The target was a lipoyl-binding domain-containing protein from Alphaproteobacteria: MKIRVKVPKLGLTIEEVTLSSWEKNEGDSVAADEVIATVEGDKANFEVVSPAAGRLLQRVANVGDLVPIGGEIAIVEIG

The starting binder was an antibody Fv: VH: EVQLVESGGGLIQPGGSLRLSCAASGLILSNFIMHWVRQAPGKGLEWVSVLYVRGPTLYADSVKGRFTISRNNSKNTLYLQMNSLRAEDTAIYYCARRGQYYLRSWGQGTLVTVSS VL: DIQMTQSPSSVSASVGDRVTITCRASQGIDNGVAWYQQKPGKAPQLLIYAASNLQSGVPPRFSGSGSGTDFTLTITSLQPEDFASYYCQQFNGRSGATFGGGTKVEIK

Predicted complex (target, then binder):
């Protein structure tokens, strides 16, 4: 089963973010709530967590990409 | 299984200092956003501080300049250094592991009493 | 910073009653609300996250609703184990988090 990790809602006015860094590599095991990426929006950094335990299958976005709120950045494989 | 165990609470006089510890097992603390939350006797929950993986530490206004959150990765332990303690800092202090918008796992807490 | 106004501060109710607890944020926070249950002498436990999602193991008589500024926790048929205190919480980047004042649900 695959879960798509998306940029979370960060406030009423932020519509897009820049992917600043990855904290995990493709193939790594991740726990639920583990931080996998950092994004930057509106003068602040935000940390994105995995919603579930699994394996980071794919880093869909690249560092420097502009990603809208709700845009997919990663795929986590469960099971 | 994830466990968080707080320690270091006790009785201290106003103006004193204490360091609280939160020992974690079942997770690598440095990969998670961690919080301290306190609860005065008979009162509600009050957020105290957050430690992000990369982001800045943040503090409640009531403790800014007096409290410092930190961790020791080799010991897998979160800390709260509390200086210039006041009577209103009397509370049970909990550490908690954060998800995106919620605190999923909580320790059982450690009591700090600040009394003349 | 964002204030969370929770009401009522207490409610007396009987087993089987419907109980409704509300939280209002001083600014819009979308669905960034969690609800916690705390029994005497115990740490809080997560009930609901992202305003309406039940945490694993939470009975379906609990539900959450709302977005923006007004949020509600509902217990549709109160059970003996539900007599506890309940807290809402928001996460916002400036303060990290803010809790509502709490609601004590007591036996009538």

Residues are numbered sequentially along each chain. All structures and binding outcomes here are computed predictions, with no experimental measurements behind them.

The site combined acidic target residues (Glu23, Asp33, Glu34 and Glu47) with nonpolar ones (Pro8, Val35 and Val49). In the starting model, the heavy chain's complementarity-determining regions (CDRs) covered this surface, while light Asp30 rested against target Lys9. Each trial altered the best design so far, called the parent.

## Trial 1: heavy 31 and 54

The mutations were heavy Asn31→Ser and Arg54→Met. The asparagine had hydrogen-bonded to target Glu34, and the arginine had formed a salt bridge with target Glu23. The predicted outcome was a less stable complex, and the parent was kept.

The new side chains still touched those glutamates but lost the polar bonds, and the backbone of heavy Gly55 released target Glu47. Contact alone probably could not replace polar partners for these carboxylates.

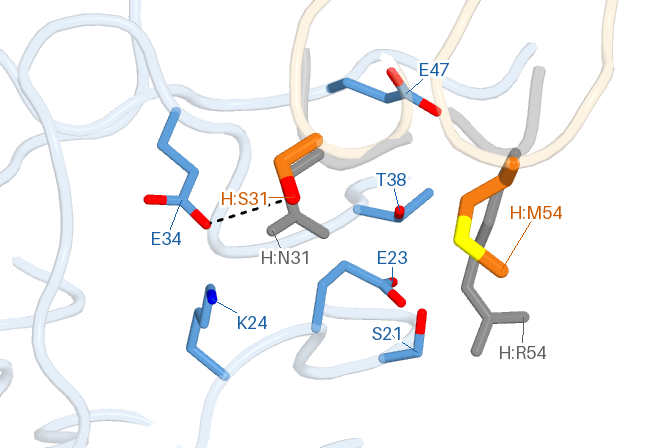
Heavy Arg54→Met and Asn31→Ser are shown near target Glu23, Glu34 and Glu47, with old side chains gray, new ones orange and target residues blue. Each close-up shows one of several predicted models, with close polar atoms joined by dashes; the text goes by what most predictions agree on, which may be fewer bonds.

## Trial 2: heavy 52 and light 93

Heavy Tyr52→Phe removed the hydroxyl from a ring lying against target Glu47, and light Gly93→Tyr added a ring at a CDR-L3 position without steady contact. The pair left the Fv a stronger predicted binder, which became the parent.

Heavy Phe52 kept its contact. Light Tyr93 reached target Leu10, Gly11, Ile14 and Phe46 and hydrogen-bonded to target Asp42. Covering this largely nonpolar patch plausibly helped, although neither mutation was tested alone.

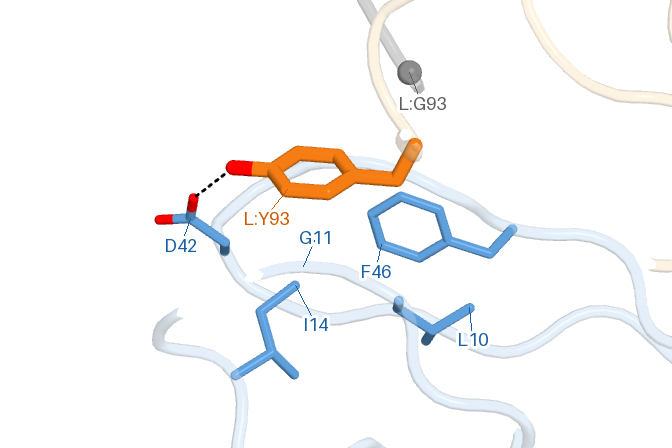
Light Gly93→Tyr is shown with target Leu10, Gly11, Ile14, Asp42 and Phe46.

## Trial 3: heavy 33 and 100

Heavy Ile33→Trp was paired with heavy Gln100→Leu. The isoleucine had touched target Val35; the glutamine had lain against target Pro8 and Val49 and hydrogen-bonded to the target backbone at Glu47 and Val49. Relative to the parent, the pair was predicted to strongly disfavor complex formation and was dropped.

No reliable binding arrangement emerged. Tryptophan may have been too bulky, and leucine lacked the amide needed to bond to the target strand.

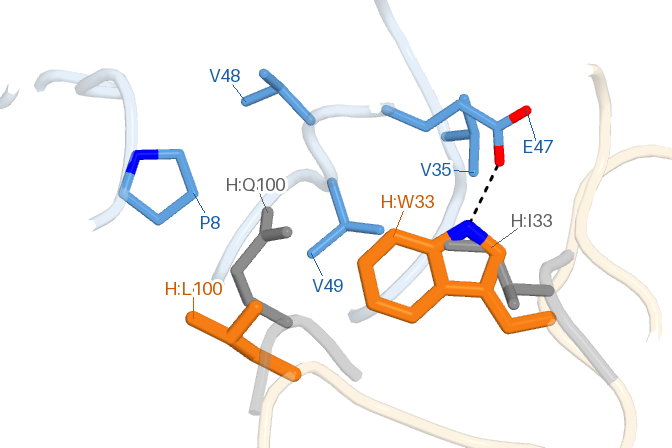
Heavy Gln100→Leu and Ile33→Trp are shown with target Pro8, Val35, Glu47 and Val49.

## Trial 4: heavy 55 and 102

The mutations were heavy Gly55→Leu and Tyr102→Ala. The glycine's backbone had hydrogen-bonded to target Glu47, and the tyrosine to target Asp33. The computed result was a more stable complex, and both were carried forward.

Heavy Leu55 preserved the backbone bond and settled against target Thr38, Asn45, Phe46 and Glu47. Heavy Ala102 made no lasting contact, and heavy Arg97 and Tyr101 lost hydrogen bonds to the target backbone. The surface buried by leucine may have outweighed these losses.

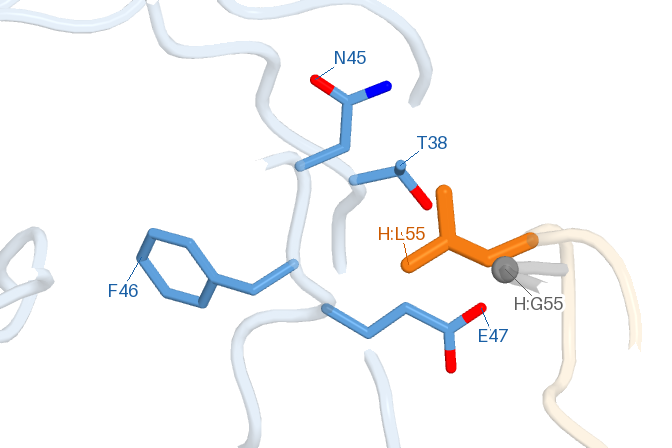
Heavy Gly55→Leu is shown with target Thr38, Asn45, Phe46 and Glu47.

## Trial 5: heavy 54 and 104

Heavy Arg54→Pro and Arg104→Ile replaced the salt-bridge partners of target Glu23 and Asp33, respectively. Heavy Arg54 had also bonded to target Ser21 and, through its backbone, to target Glu47. The mutations left a far weaker predicted binder, so the parent stood.

The Fv could not be placed with confidence. Losing positive charge opposite an acidic surface was a likely cause, and proline also lacks a backbone NH to donate.

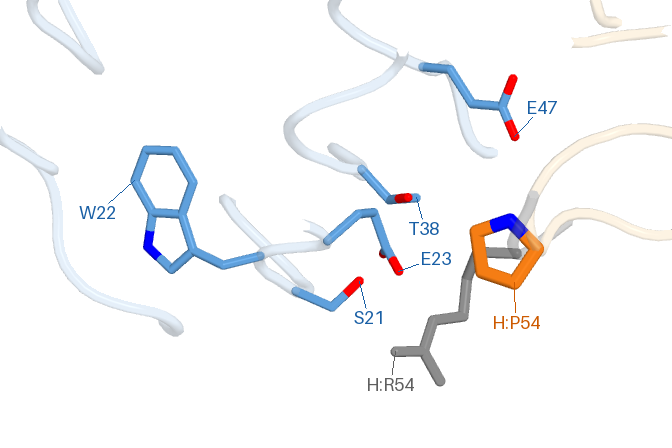
Heavy Arg54→Pro is shown with target Ser21, Glu23, Thr38 and Glu47.

## Trial 6: heavy 99 and light 93

Heavy Gly99→Arg accompanied light Tyr93→Ser. The glycine had grazed target Asp33, and in this parent the tyrosine lay against target Asn45 and Phe46. In the model, the pair seemed to disfavor complex formation greatly, and neither was retained.

The new contacts could not be assigned. Serine probably gave up the aromatic packing, while arginine, despite its complementary charge, may have crowded CDR-H3.

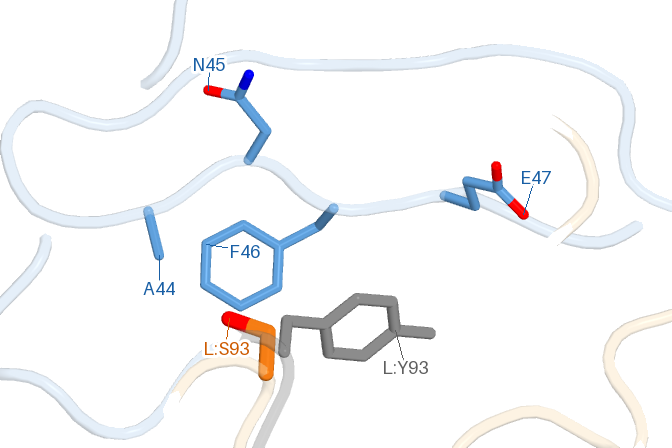
Light Tyr93→Ser is shown with target Ala44, Asn45, Phe46 and Glu47.

## Trial 7: heavy 33 and 52

Heavy Ile33→Thr and Phe52→Lys replaced nonpolar side chains resting on target Val35 and Glu47, respectively. The predicted outcome was a large destabilization, and the parent remained.

Heavy Thr33 hydrogen-bonded to target Glu47 but left target Val35. Heavy Lys52 scarcely reached the glutamate, and heavy Leu55 lost its backbone bond to it. Placing polar groups near an acid apparently did not repay the lost packing.

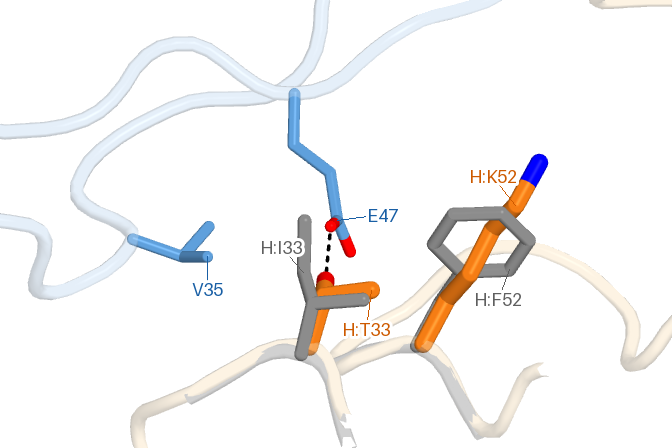
Heavy Ile33→Thr and Phe52→Lys are shown with target Val35 and Glu47.

## Trial 8: heavy 97 and 100

Heavy Arg97→Lys altered a salt-bridge partner of target Asp33, and heavy Gln100→Val removed the amide bonded to the target backbone at Glu47 and Val49. Together they made the Fv a much weaker binder in the prediction and were discarded.

Heavy Lys97 maintained the salt bridge, whereas heavy Val100 only brushed target Asp33 and Val49. CDR-H2 also lost some packing. As in trial 3, the missing glutamine was a likely cause, though not an isolated one.

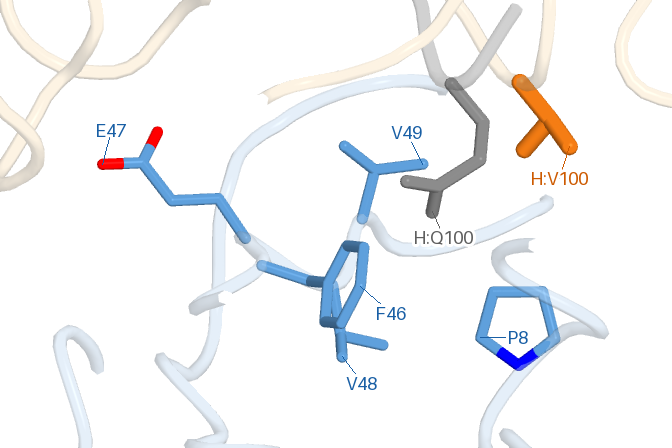
Heavy Gln100→Val is shown with target Pro8, Glu47 and Val49.

## Trial 9: heavy 98 and light 51

The mutations were heavy Arg98→Ser and light Ala51→Thr. The arginine had made marginal contact with target Asp33, and the alanine had no steady partner. Relative to the parent, the pair was predicted to favor complex formation, and the variant became the new parent.

Neither position gained contacts. In CDR-L1, however, light Asp30 gained a hydrogen bond to the backbone of target Gly11, and light Asn31 met target Leu10 and Gly11. An indirect loop adjustment was possible, but the mutated residues' own contacts did not explain the gain.

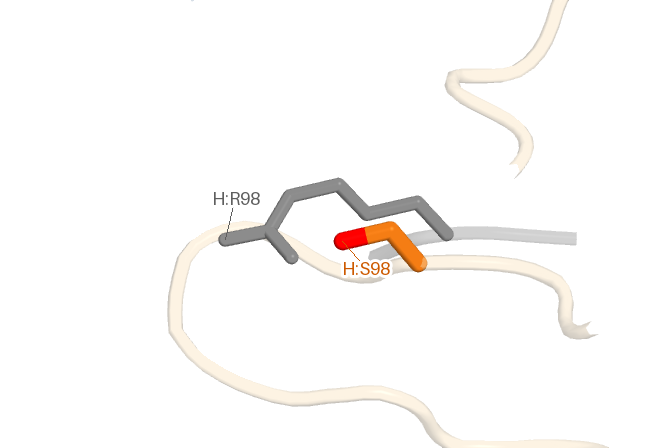
Heavy Arg98→Ser is shown with no target residue close enough to draw.

## Trial 10: heavy 99 and light 93

Heavy Gly99→Val was combined with light Tyr93→Lys. The glycine had skimmed target Asp33 and Val49; the tyrosine now lay on target Phe46 and bonded to the backbone of target Glu47. The computed outcome was a severely destabilized complex, and the parent was kept.

The model gave no dependable pose. As in trial 6, CDR-H3 may have needed glycine's small size, target Phe46 may have needed an aromatic partner, or both.

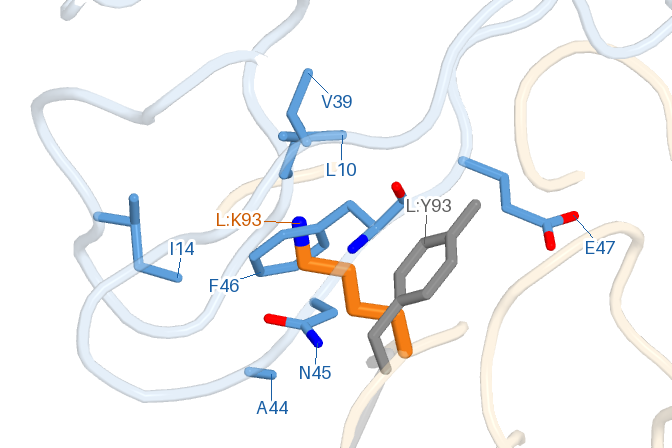
Light Tyr93→Lys, laid onto the parent's pose, is shown with target Leu10, Asn45, Phe46 and Glu47.

## Trial 11: heavy 98 and 104

Heavy Ser98→Arg restored the original residue at a position just touching target Asp33, while heavy Arg104→Lys changed a salt-bridge partner of that aspartate. The pair left the Fv about as good a predicted binder as the parent, which was retained.

Heavy Lys104 kept the salt bridge, suggesting that either cation could serve. Heavy Arg98 remained peripheral, and light Tyr93 lost its hydrogen bond. The tolerated reversal cautioned against crediting serine alone for trial 9.

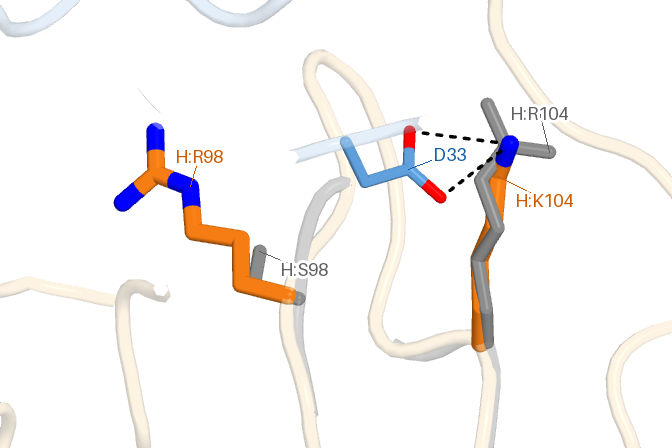
Heavy Arg104→Lys and Ser98→Arg are shown with target Asp33.

## Trial 12: heavy 55 and 98

Heavy Leu55→Phe enlarged the side chain seated against target Thr38, Asn45, Phe46 and Glu47, and heavy Ser98→Leu enlarged one at the fringe of target Asp33. Compared with the parent, the pair was expected to strongly disfavor complex formation and was set aside.

No trustworthy placement was found. Since heavy position 98 had accommodated both serine and arginine, a poorly fitting ring at heavy 55 was plausible, although the new leucine could also have contributed.

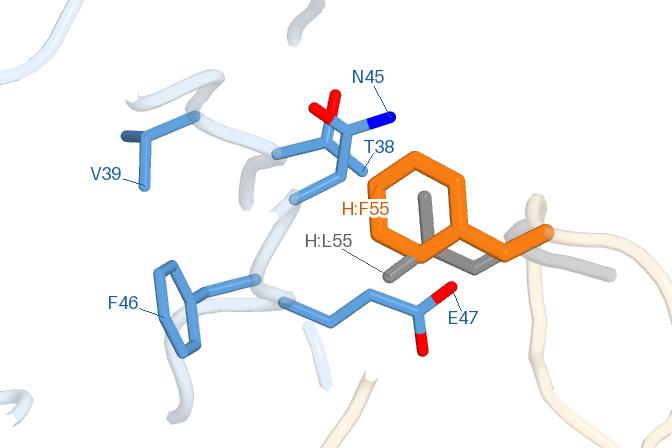
Heavy Leu55→Phe is shown with target Thr38, Asn45, Phe46 and Glu47.

## Trial 13: heavy 101 and light 30

The mutations were heavy Tyr101→Gly and light Asp30→Ile. The tyrosine had lightly touched target Pro8 and Lys9, and the aspartate had hydrogen-bonded to the target backbone at Gly11 and Thr13. The predicted result was a much less stable complex, and neither was adopted.

Light Ile30 touched target Gly11 and Leu12 without those bonds. Heavy Gly101 had no steady contact, and neighboring heavy Gln100 lost its bonds to the target strand and its contact with target Pro8. The tyrosine may therefore have helped hold CDR-H3 in shape.

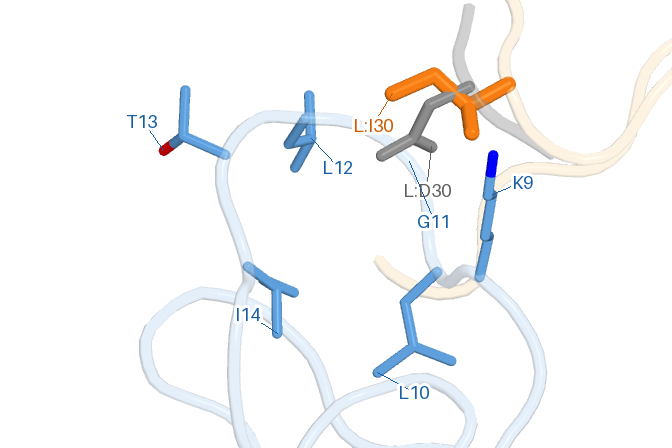
Light Asp30→Ile is shown with the target loop from Lys9 to Ile14.

## Trial 14: heavy 52 and light 95

Heavy Phe52→Gly removed the ring against target Glu47, and light Ser95→Thr changed a residue without a regular target partner. The mutations left a weaker predicted binder, so the parent stayed.

Heavy Gly52 hardly met the glutamate, light Thr95 remained unengaged, and light Tyr93 lost its bond to the target backbone. The ring had probably supplied useful packing, consistent with trial 7.

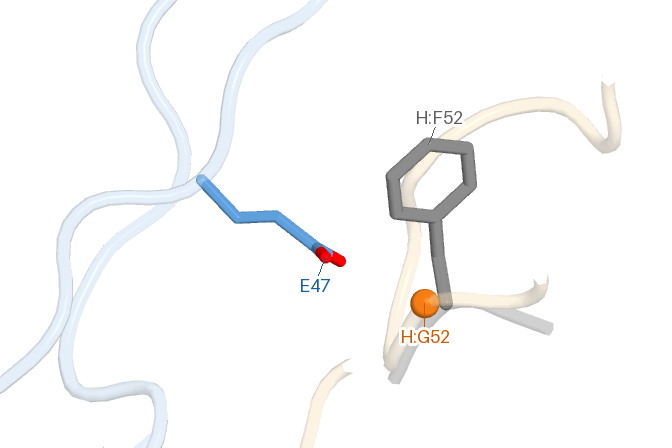
Heavy Phe52→Gly is shown with target Glu47.

## Trial 15: heavy 104 and light 93

Heavy Arg104→Lys was paired with light Tyr93→Trp. The arginine had bridged to target Asp33, and the tyrosine had engaged target Phe46 and the backbone of target Glu47. In the prediction, the pair seemed to leave complex formation essentially unaffected, and the parent was kept.

Lysine again preserved the salt bridge. Light Trp93 lay against target Phe46 and Glu47 without the hydrogen bond, suggesting that an aromatic surface mattered more than the hydroxyl.

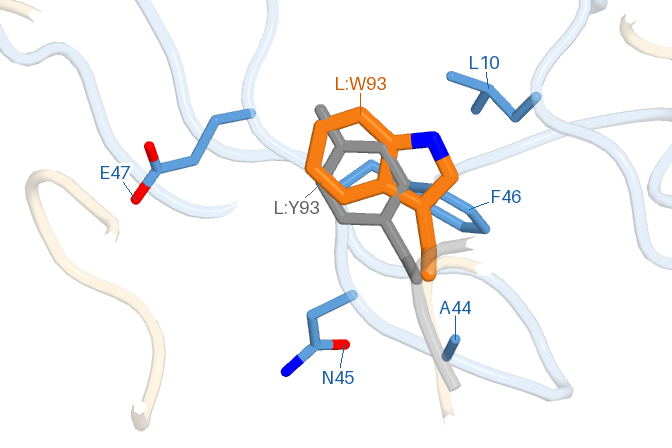
Light Tyr93→Trp is shown with target Leu10, Asn45, Phe46 and Glu47.

## The design and its target

The best design overall came from trial 9 and was predicted to bind far better than the start. It carried heavy Tyr52→Phe, Gly55→Leu, Arg98→Ser and Tyr102→Ala, with light Ala51→Thr and Gly93→Tyr.

Its sequence was: VH: EVQLVESGGGLIQPGGSLRLSCAASGLILSNFIMHWVRQAPGKGLEWVSVLFVRLPTLYADSVKGRFTISRNNSKNTLYLQMNSLRAEDTAIYYCARSGQYALRSWGQGTLVTVSS VL: DIQMTQSPSSVSASVGDRVTITCRASQGIDNGVAWYQQKPGKAPQLLIYATSNLQSGVPPRFSGSGSGTDFTLTITSLQPEDFASYYCQQFNYRSGATFGGGTKVEIK

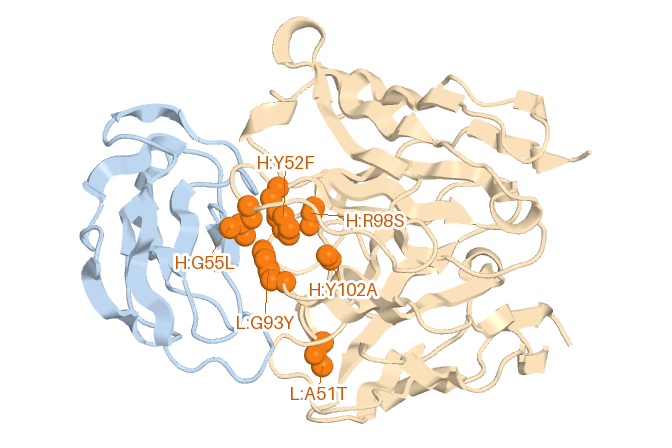
The whole final complex is shown with the target pale blue, the binder pale orange and side chains differing from the start as orange spheres.

Because mutations came in pairs, preferences at single positions remained inferences. The predictions favored polar partners for the target's acids: heavy Arg54 for Glu23, heavy Asn31 for Glu34, and heavy Arg97 plus arginine or lysine at heavy 104 for Asp33. They also favored side chains that bonded to the target backbone, namely heavy Gln100 and light Asp30.

Around these bonds, the preferred packing came from heavy Ile33 on target Val35, an aromatic ring at heavy 52 on target Glu47, heavy Leu55 beside target Thr38 and Phe46, and tyrosine or tryptophan at light 93 on target Phe46. The changes to avoid, according to the predictions, were removing the salt bridges, trading backbone-binding groups for nonpolar ones, putting small or charged residues in place of the rings, and adding bulk beyond heavy Ile33, Leu55 or Gly99.